# A helical minibinder against molybdopterin synthase

The target was the catalytic subunit of a bacterial molybdopterin synthase, an enzyme of molybdenum cofactor biosynthesis. The site was a patch of aromatic and aliphatic side chains, drawn from helices, strands and loops and bordered by charged residues.

Target sequence: MFVLTTKAINEIEIPPLLKSLNNGGIVLFEGVVRNHNEGRAVRSLEYECFNEMAQLEGDAIINDAFLKFGIKHIYAIHRYGHLELGEVALRVAVSAPHRTEAFFVCQFVIDEIKRRVPIWKKEHYVEGASDWVACHSCGGPHP

Starting binder, 64 residues: GLTPEEIQEIIEQMEEIVSENEGNEEVEEELAEIKAEFERNKEARRQARRLLRLFRKFVRALNQ

Here is the predicted structure of the unmutated complex.
């Protein structure tokens, strides 16, 4: 299942991903907002997506994983809209018979989401941090 | 990065797809959203060829 939401992901319960007695491996991945990107400090970010095309691609990725690996117990949720530092942008959960399959399928789904789903990230940098340091260094008095 | 002429050529290809699906409001609305994103988001313009591919997939899915 692939879900797009504006809601905080930590407040959304993952569906009971299979209380299956045949599945001994469960993997959970969370992609979170980091405090830096390419050497620049990040204050917050925004995700934008083409909702209908993103849903179509997400559903296709889940189906591809089932056709390729025989693993159907896959839950992926991607947040869009405004996110603060440390908030979860992507959560993927996979339940499989064994841990090796669970990890491999989880990585496949993440990689395909990043490659195929039309979701755009816009980072809001801490531009003032650089200017503030310059002002302190100058010790300059005048307005 | 794509030139404004290259972006316009990609838009024209999407418009041709819309004309082949005349009267389909979902196809028309999706192109309108893509055009709006191209105006405000340089990252979307950088990926315009990818968006054309995704738009074609979307239209094919609607026609099934």
């Amino acid at each position: 299942m692939f879900v797009l939401t504006t809601k905080a992901i930590n407040e959304i319960e993952i569906p009971p991903l299979l209380k299956s007695l045949n599945n001994g491996g469960i993997v959970l991945f969370e992609g979170v907002v980091r405090n830096h990107n390419e050497g620049r400090a990040v204050r917050s970010l925004e995700y934008e997506c083409f909702n209908e095309m993103a849903q179509l691609e997400g559903d296709a990725i889940i189906n591809d994983a089932f056709l390729k690996f025989g693993i159907k117990h896959i839950y992926a949720i991607h947040r869009y809209g405004h996110l603060e530092l440390g908030e979860v942008a992507l959560r993927v959960a996979v339940s499989a018979p064994h841990r090796t399959e669970a990890f491999f399928v989880c990585q496949f789904v993440i990689d395909e989401i990043k490659r195929r789903v039309p979701i755009w990230k816009k980072e809001h940098y801490v531009e003032g941090a650089s200017d503030w340091v310059a002002c302190h260094s100058c010790g300059g008095p005048h307005p | 990065g794509l030139t404004p002429e290259e972006i316009q050529e990609i838009i024209e290809q999407m418009e041709e797809i819309v004309s082949e699906n005349e009267g389909n409001e979902e196809v028309e609305e999706e192109l309108a959203e893509i055009k709006a994103e191209f105006e405000r988001n340089k990252e979307a313009r950088r990926q315009a060829r990818r968006l054309l591919r995704l738009f074609r997939k979307f239209v094919r899915a609607l026609n099934q």

All structures here were computed, and every verdict on binding came from a prediction of the interface rather than a measurement.

In the starting model, binder helices 2 and 3 covered target F50, M53, L56, P118 and W120, with the target's acidic E48, E52 and E57 alongside. Each variant was made from, and compared with, the best design up to that point, called the baseline.

## The hydrophobic patch and its margin

A61L, near the end of binder helix 3, was predicted to bind far worse. The alanine had rested against target L56, and with leucine the model could not place the binder reliably. Leucine is a natural partner for leucine, so the likelier problem was space, with a methyl group already filling the gap.

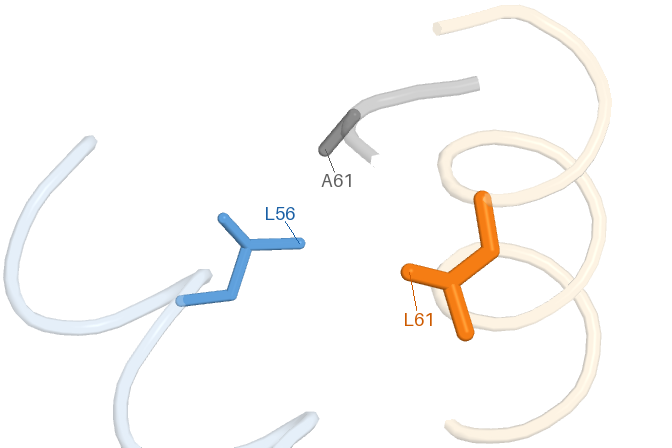
A61L overlaid on the baseline pose near target L56, with the old side chain gray, the new one orange and the target's residues blue. These views use one predicted model apiece and draw its polar contacts as dashes; the text counts only contacts that most of the models share.

In helix 2, I34R made the binder less likely to bind, by the model. The isoleucine had lain against target F50 and M53, and the variant had no dependable docking. A long, charged side chain was presumably a poor match for this nonpolar surface.

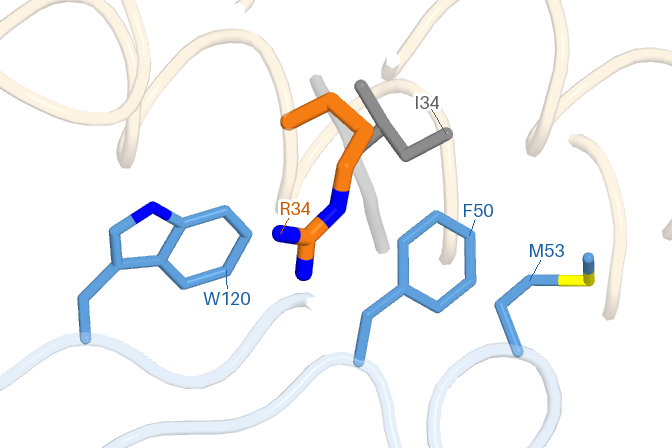
Binder I34R with target F50, M53 and W120.

The helix 3 mutation L51I was predicted to bind better and became the baseline. Both isomers contacted target F50 and W120, so the contacts alone did not explain the gain. Moving the branch closer to the backbone may have given a closer fit against the rings.

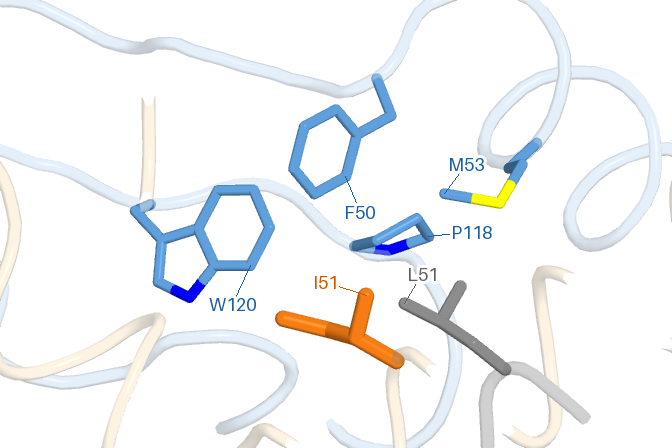
Binder L51I with target F50, M53, P118 and W120.

## The salt bridges

With K57R in helix 3, predicted binding was far worse. The binder's lysine had formed a salt bridge with target E57 while lying close to the positive target R116. Arginine kept the charge, yet no convincing complex emerged. Its broader guanidinium group may have been harder to fit between an attracting and a repelling neighbour.

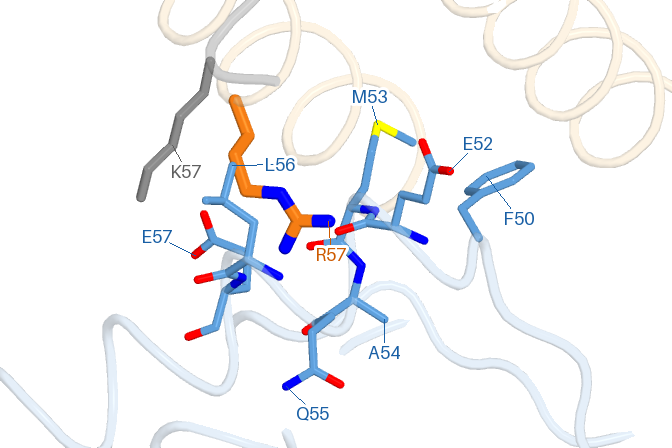
K57R superposed on the baseline pose, with target residues including E52, M53, L56 and E57.

R40W, in helix 2, was predicted to bind worse. The arginine had paired with target E48, a salt bridge that tryptophan cannot form. Losing it was a plausible cause, although the variant's placement was too uncertain to say where the ring went.

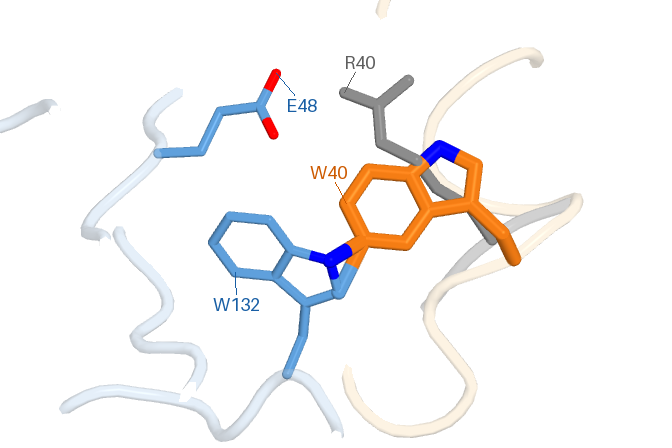
Binder R40W with target E48 and W132.

## Around the target's aromatic residues

N41W, in the loop between binder helices 2 and 3, left the design far less likely to bind, by the model. The asparagine had sat against target W132. Two tryptophans can stack, but no reliable arrangement appeared here, perhaps because this short connection had little room for an indole.

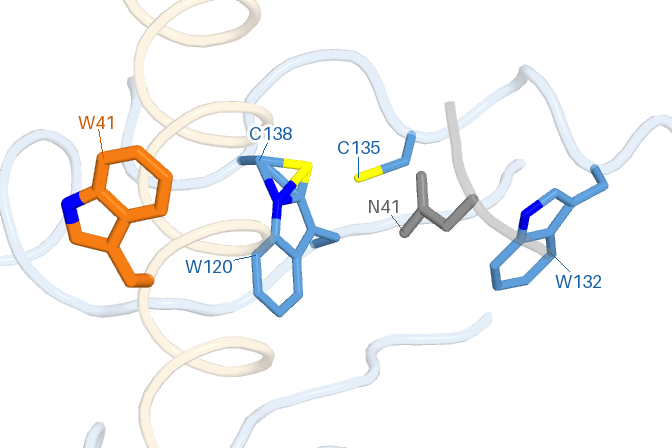
N41W laid onto the baseline pose, with target W120, W132, C135 and C138.

A variant combining I34W and E37N in helix 2 was predicted to bind far worse. Binder I34 had contacted target F50 and M53, while binder E37 had touched F50 with its charge close to target E48. Asparagine would remove that repulsion and tryptophan would add considerable bulk. The binder lost its well-defined position, and neither mutation could be blamed separately.

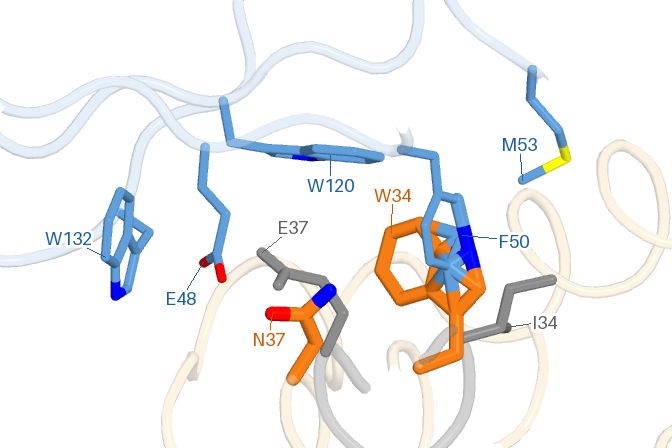
Binder I34W and E37N with target E48, F50, M53, W120 and W132.

Predicted binding was also far worse when Q47L and R50V were made together in helix 3. Binder Q47 had only grazed target W120, whereas binder R50 had lain against target R116 and hydrogen-bonded to its backbone. A valine side chain cannot make that bond, which may have mattered, but the paired mutations and an unsettled model left the cause open.

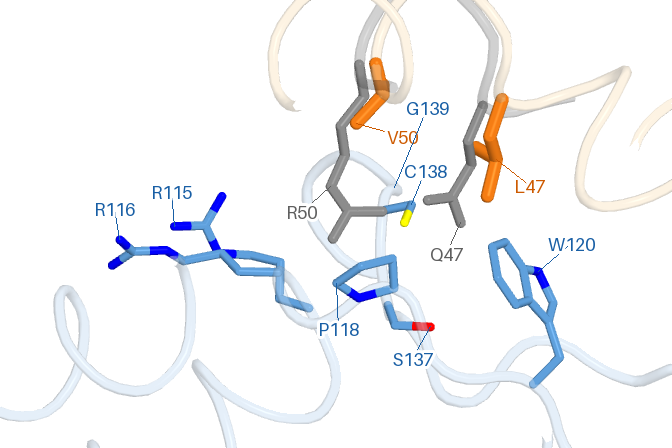
Binder Q47L and R50V with target residues including R115, R116, P118 and W120.

Q47W on its own made binding far less likely, by the model. The glutamine's glancing contact with target W120 gave way to a complex too uncertain to interpret. Evidently a light contact was no guarantee of a cavity to fill, and this position may have suited a flexible, polar side chain.

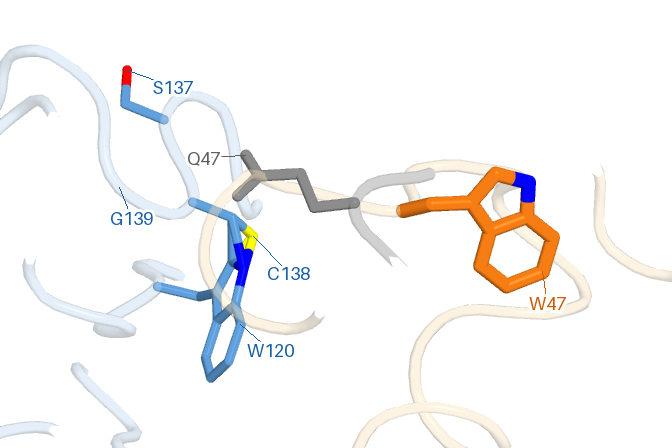
Q47W overlaid on the baseline pose, with target W120, S137, C138 and G139.

Early in helix 3, A44V was predicted to bind far worse. The alanine had sat directly against target W120, and with valine the binder found no dependable seat. The extra methyl groups may have held the helix away from the ring, and valine also favors helices less than alanine does.

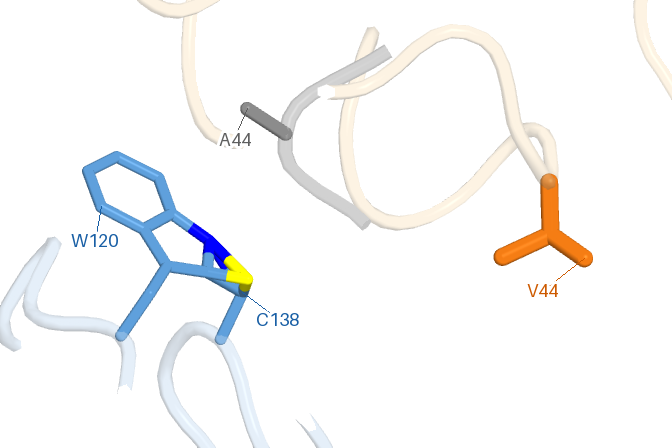
A44V superposed on the baseline pose, with target W120 and C138.

Back in the binder's loop, N41L gave a design far less likely to bind, by the model. The asparagine had met target W132, but no contacts could be trusted for leucine. Since leucine is much smaller than tryptophan, bulk alone seemed a weak explanation for both results at this position. Asparagine's polarity, or its tolerance of unusual turn conformations, fitted them better.

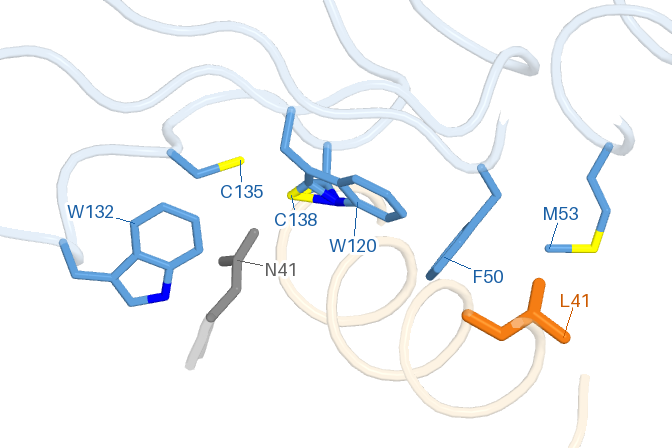
N41L laid onto the baseline pose, with target residues including W120, W132, C135 and C138.

## The surface around target M53

I34M was predicted to bind worse. Methionine kept the isoleucine's contacts with target F50 and M53, so no lost partner accounted for the drop. Taken with the arginine and tryptophan variants, this suggested that binder position 34 preferred a compact, branched hydrophobic side chain.

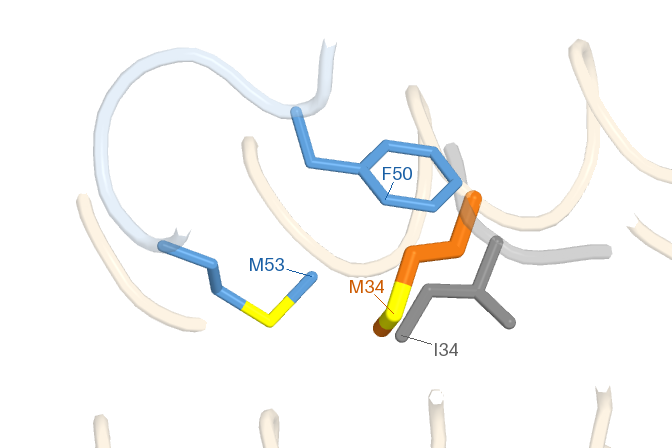
Binder I34M with target F50 and M53.

Together, F55I and F58H in helix 3 made binding less likely, by the model. Both phenylalanines had contacted target M53, and binder F58 had also reached target E52. The variant could not be positioned with any certainty. Reduced nonpolar cover over the methionine was one possible reason, though each mutation's share was unknown.

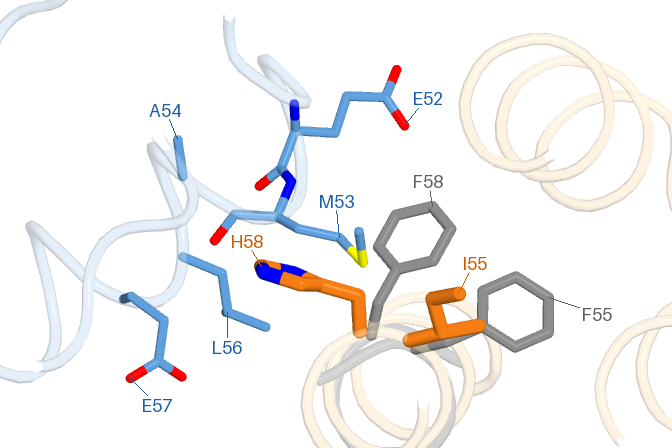
F55I and F58H overlaid on the baseline pose, with target E52, M53, A54, L56 and E57.

The helix 2 variant E30M was predicted to bind worse. The glutamate had leaned on target M53 while lying near the like-charged target E52. Methionine might have been expected to ease the repulsion and keep the packing, yet the docking became unreliable. The contacts offered no explanation.

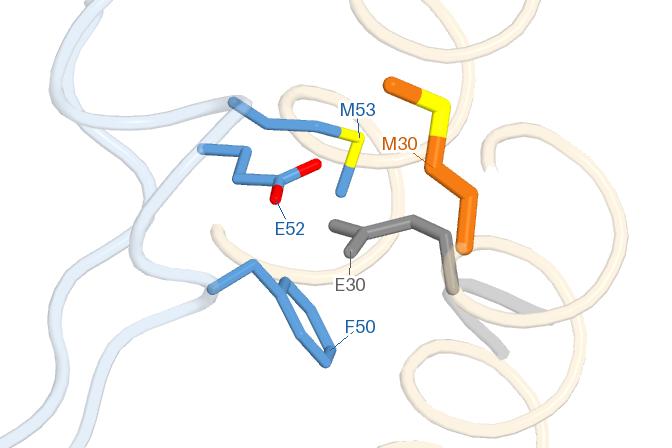
E30M superposed on the baseline pose, with target F50, E52 and M53.

## The start of helix 3 and the acidic border

K42P, at the start of helix 3, was predicted to bind far better and joined L51I in the baseline. The lysine had made no consistent contact with the target, whereas proline lay against target W132. Binder E37 also gained packing against target E48, and binder Q47 settled onto target W120. Proline is well tolerated at the beginning of a helix and its ring sits well on aromatic faces, so it may have both steadied the turn and added contact surface.

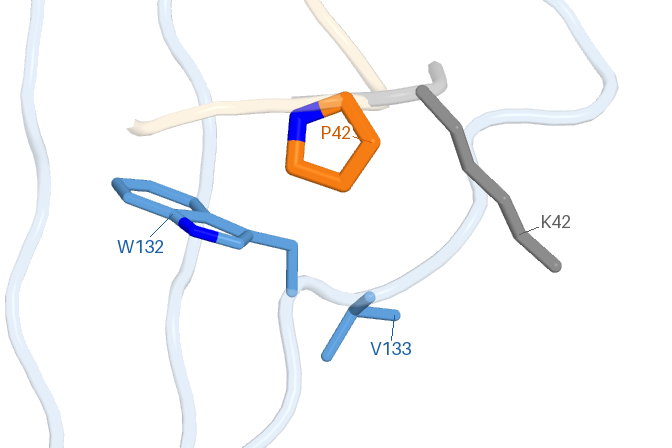
Binder K42P with target W132 and V133.

The pairing of E37G in helix 2 with F58R in helix 3 was more likely to bind, by the model, and both mutations were carried forward. Glycine removed the negative charge near target E48, gave up the packing there and only brushed target F50. Arginine kept the phenylalanine's contacts with target E52 and M53, reached target L56 and added a salt bridge to E52.

The neighbours adjusted too. Binder F38, R40 and E43 gained packing against target F50, E48 and W120, respectively, while binder E30 and F55 lost touch with target M53. A better charge match to the acidic border was a reasonable reading, but neither mutation was tested alone.

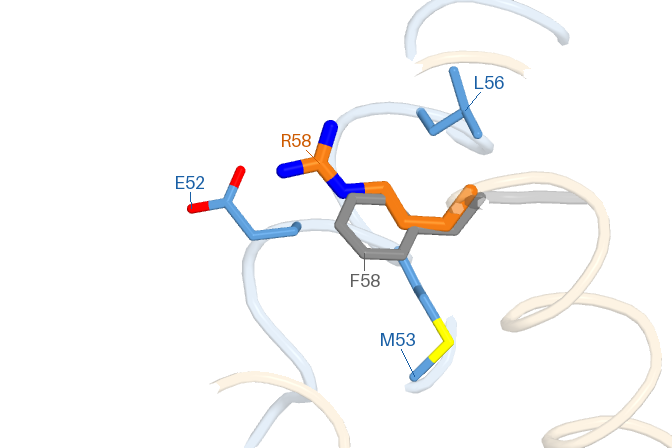
Binder F58R with target E52, M53 and L56.

With E30Y in helix 2, the design was predicted to bind far worse. Tyrosine contacted target E52, as the glutamate had in this baseline. Binder E33 picked up target F50, while binder I51 lost a contact with target M53. The ring may have nudged the helices out of their fit, although the E30M result suggested that losing the glutamate was itself costly.

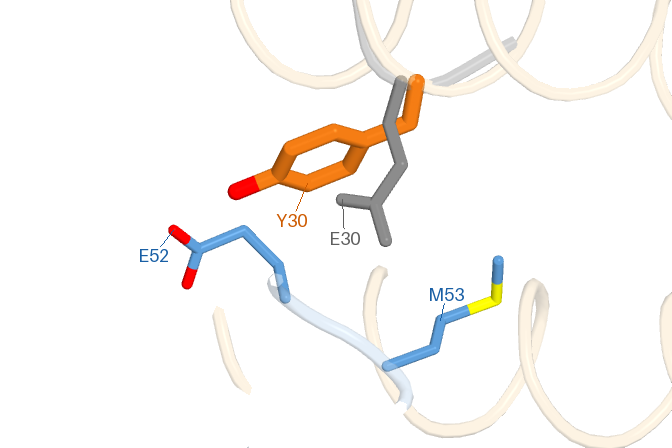
Binder E30Y with target E52 and M53.

## The whole interface

The best design carried E37G, K42P, L51I and F58R. It had a confidently modelled interface and was predicted to bind far better than the start.

Final sequence: GLTPEEIQEIIEQMEEIVSENEGNEEVEEELAEIKAGFERNPEARRQARRILRLFRKRVRALNQ

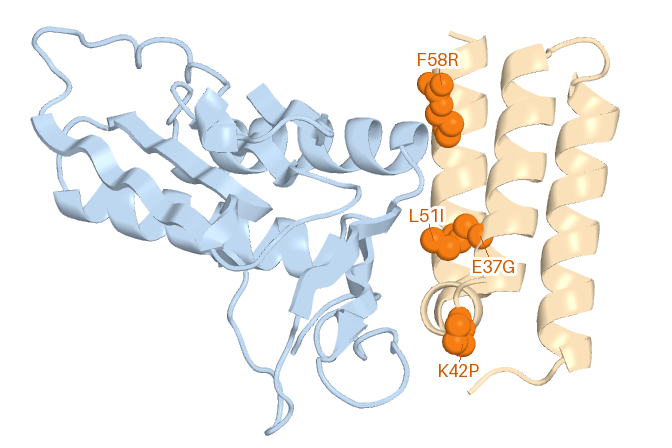
The final complex, with the target pale blue, the binder pale orange and the side chains that differ from the start as orange spheres.

Against target F50, M53 and W120, the predictions favored compact hydrophobic side chains: isoleucine at binder positions 34 and 51, and alanine at 44. Binder L54, never varied, extended this surface to target P118, and alanine was preferred to leucine at binder position 61, opposite target L56. Beside target W132, the favored binder turn was N41 followed by P42.

Around that centre, the predictions favored positive side chains facing the target's acids, with binder R40 at target E48, binder K57 at target E57 and binder R58 at target E52. The benefit of R58 was seen only together with G37. Binder R50 supplied a hydrogen bond to the backbone of target R116.

The models argued against added bulk at binder positions 44 and 61, longer side chains at 34, arginine at 57, and hydrophobic or aromatic replacements for the polar residues at 30, 40, 41 and 47. Overall, they favored a closely fitted nonpolar centre with a polar, charge-matched border.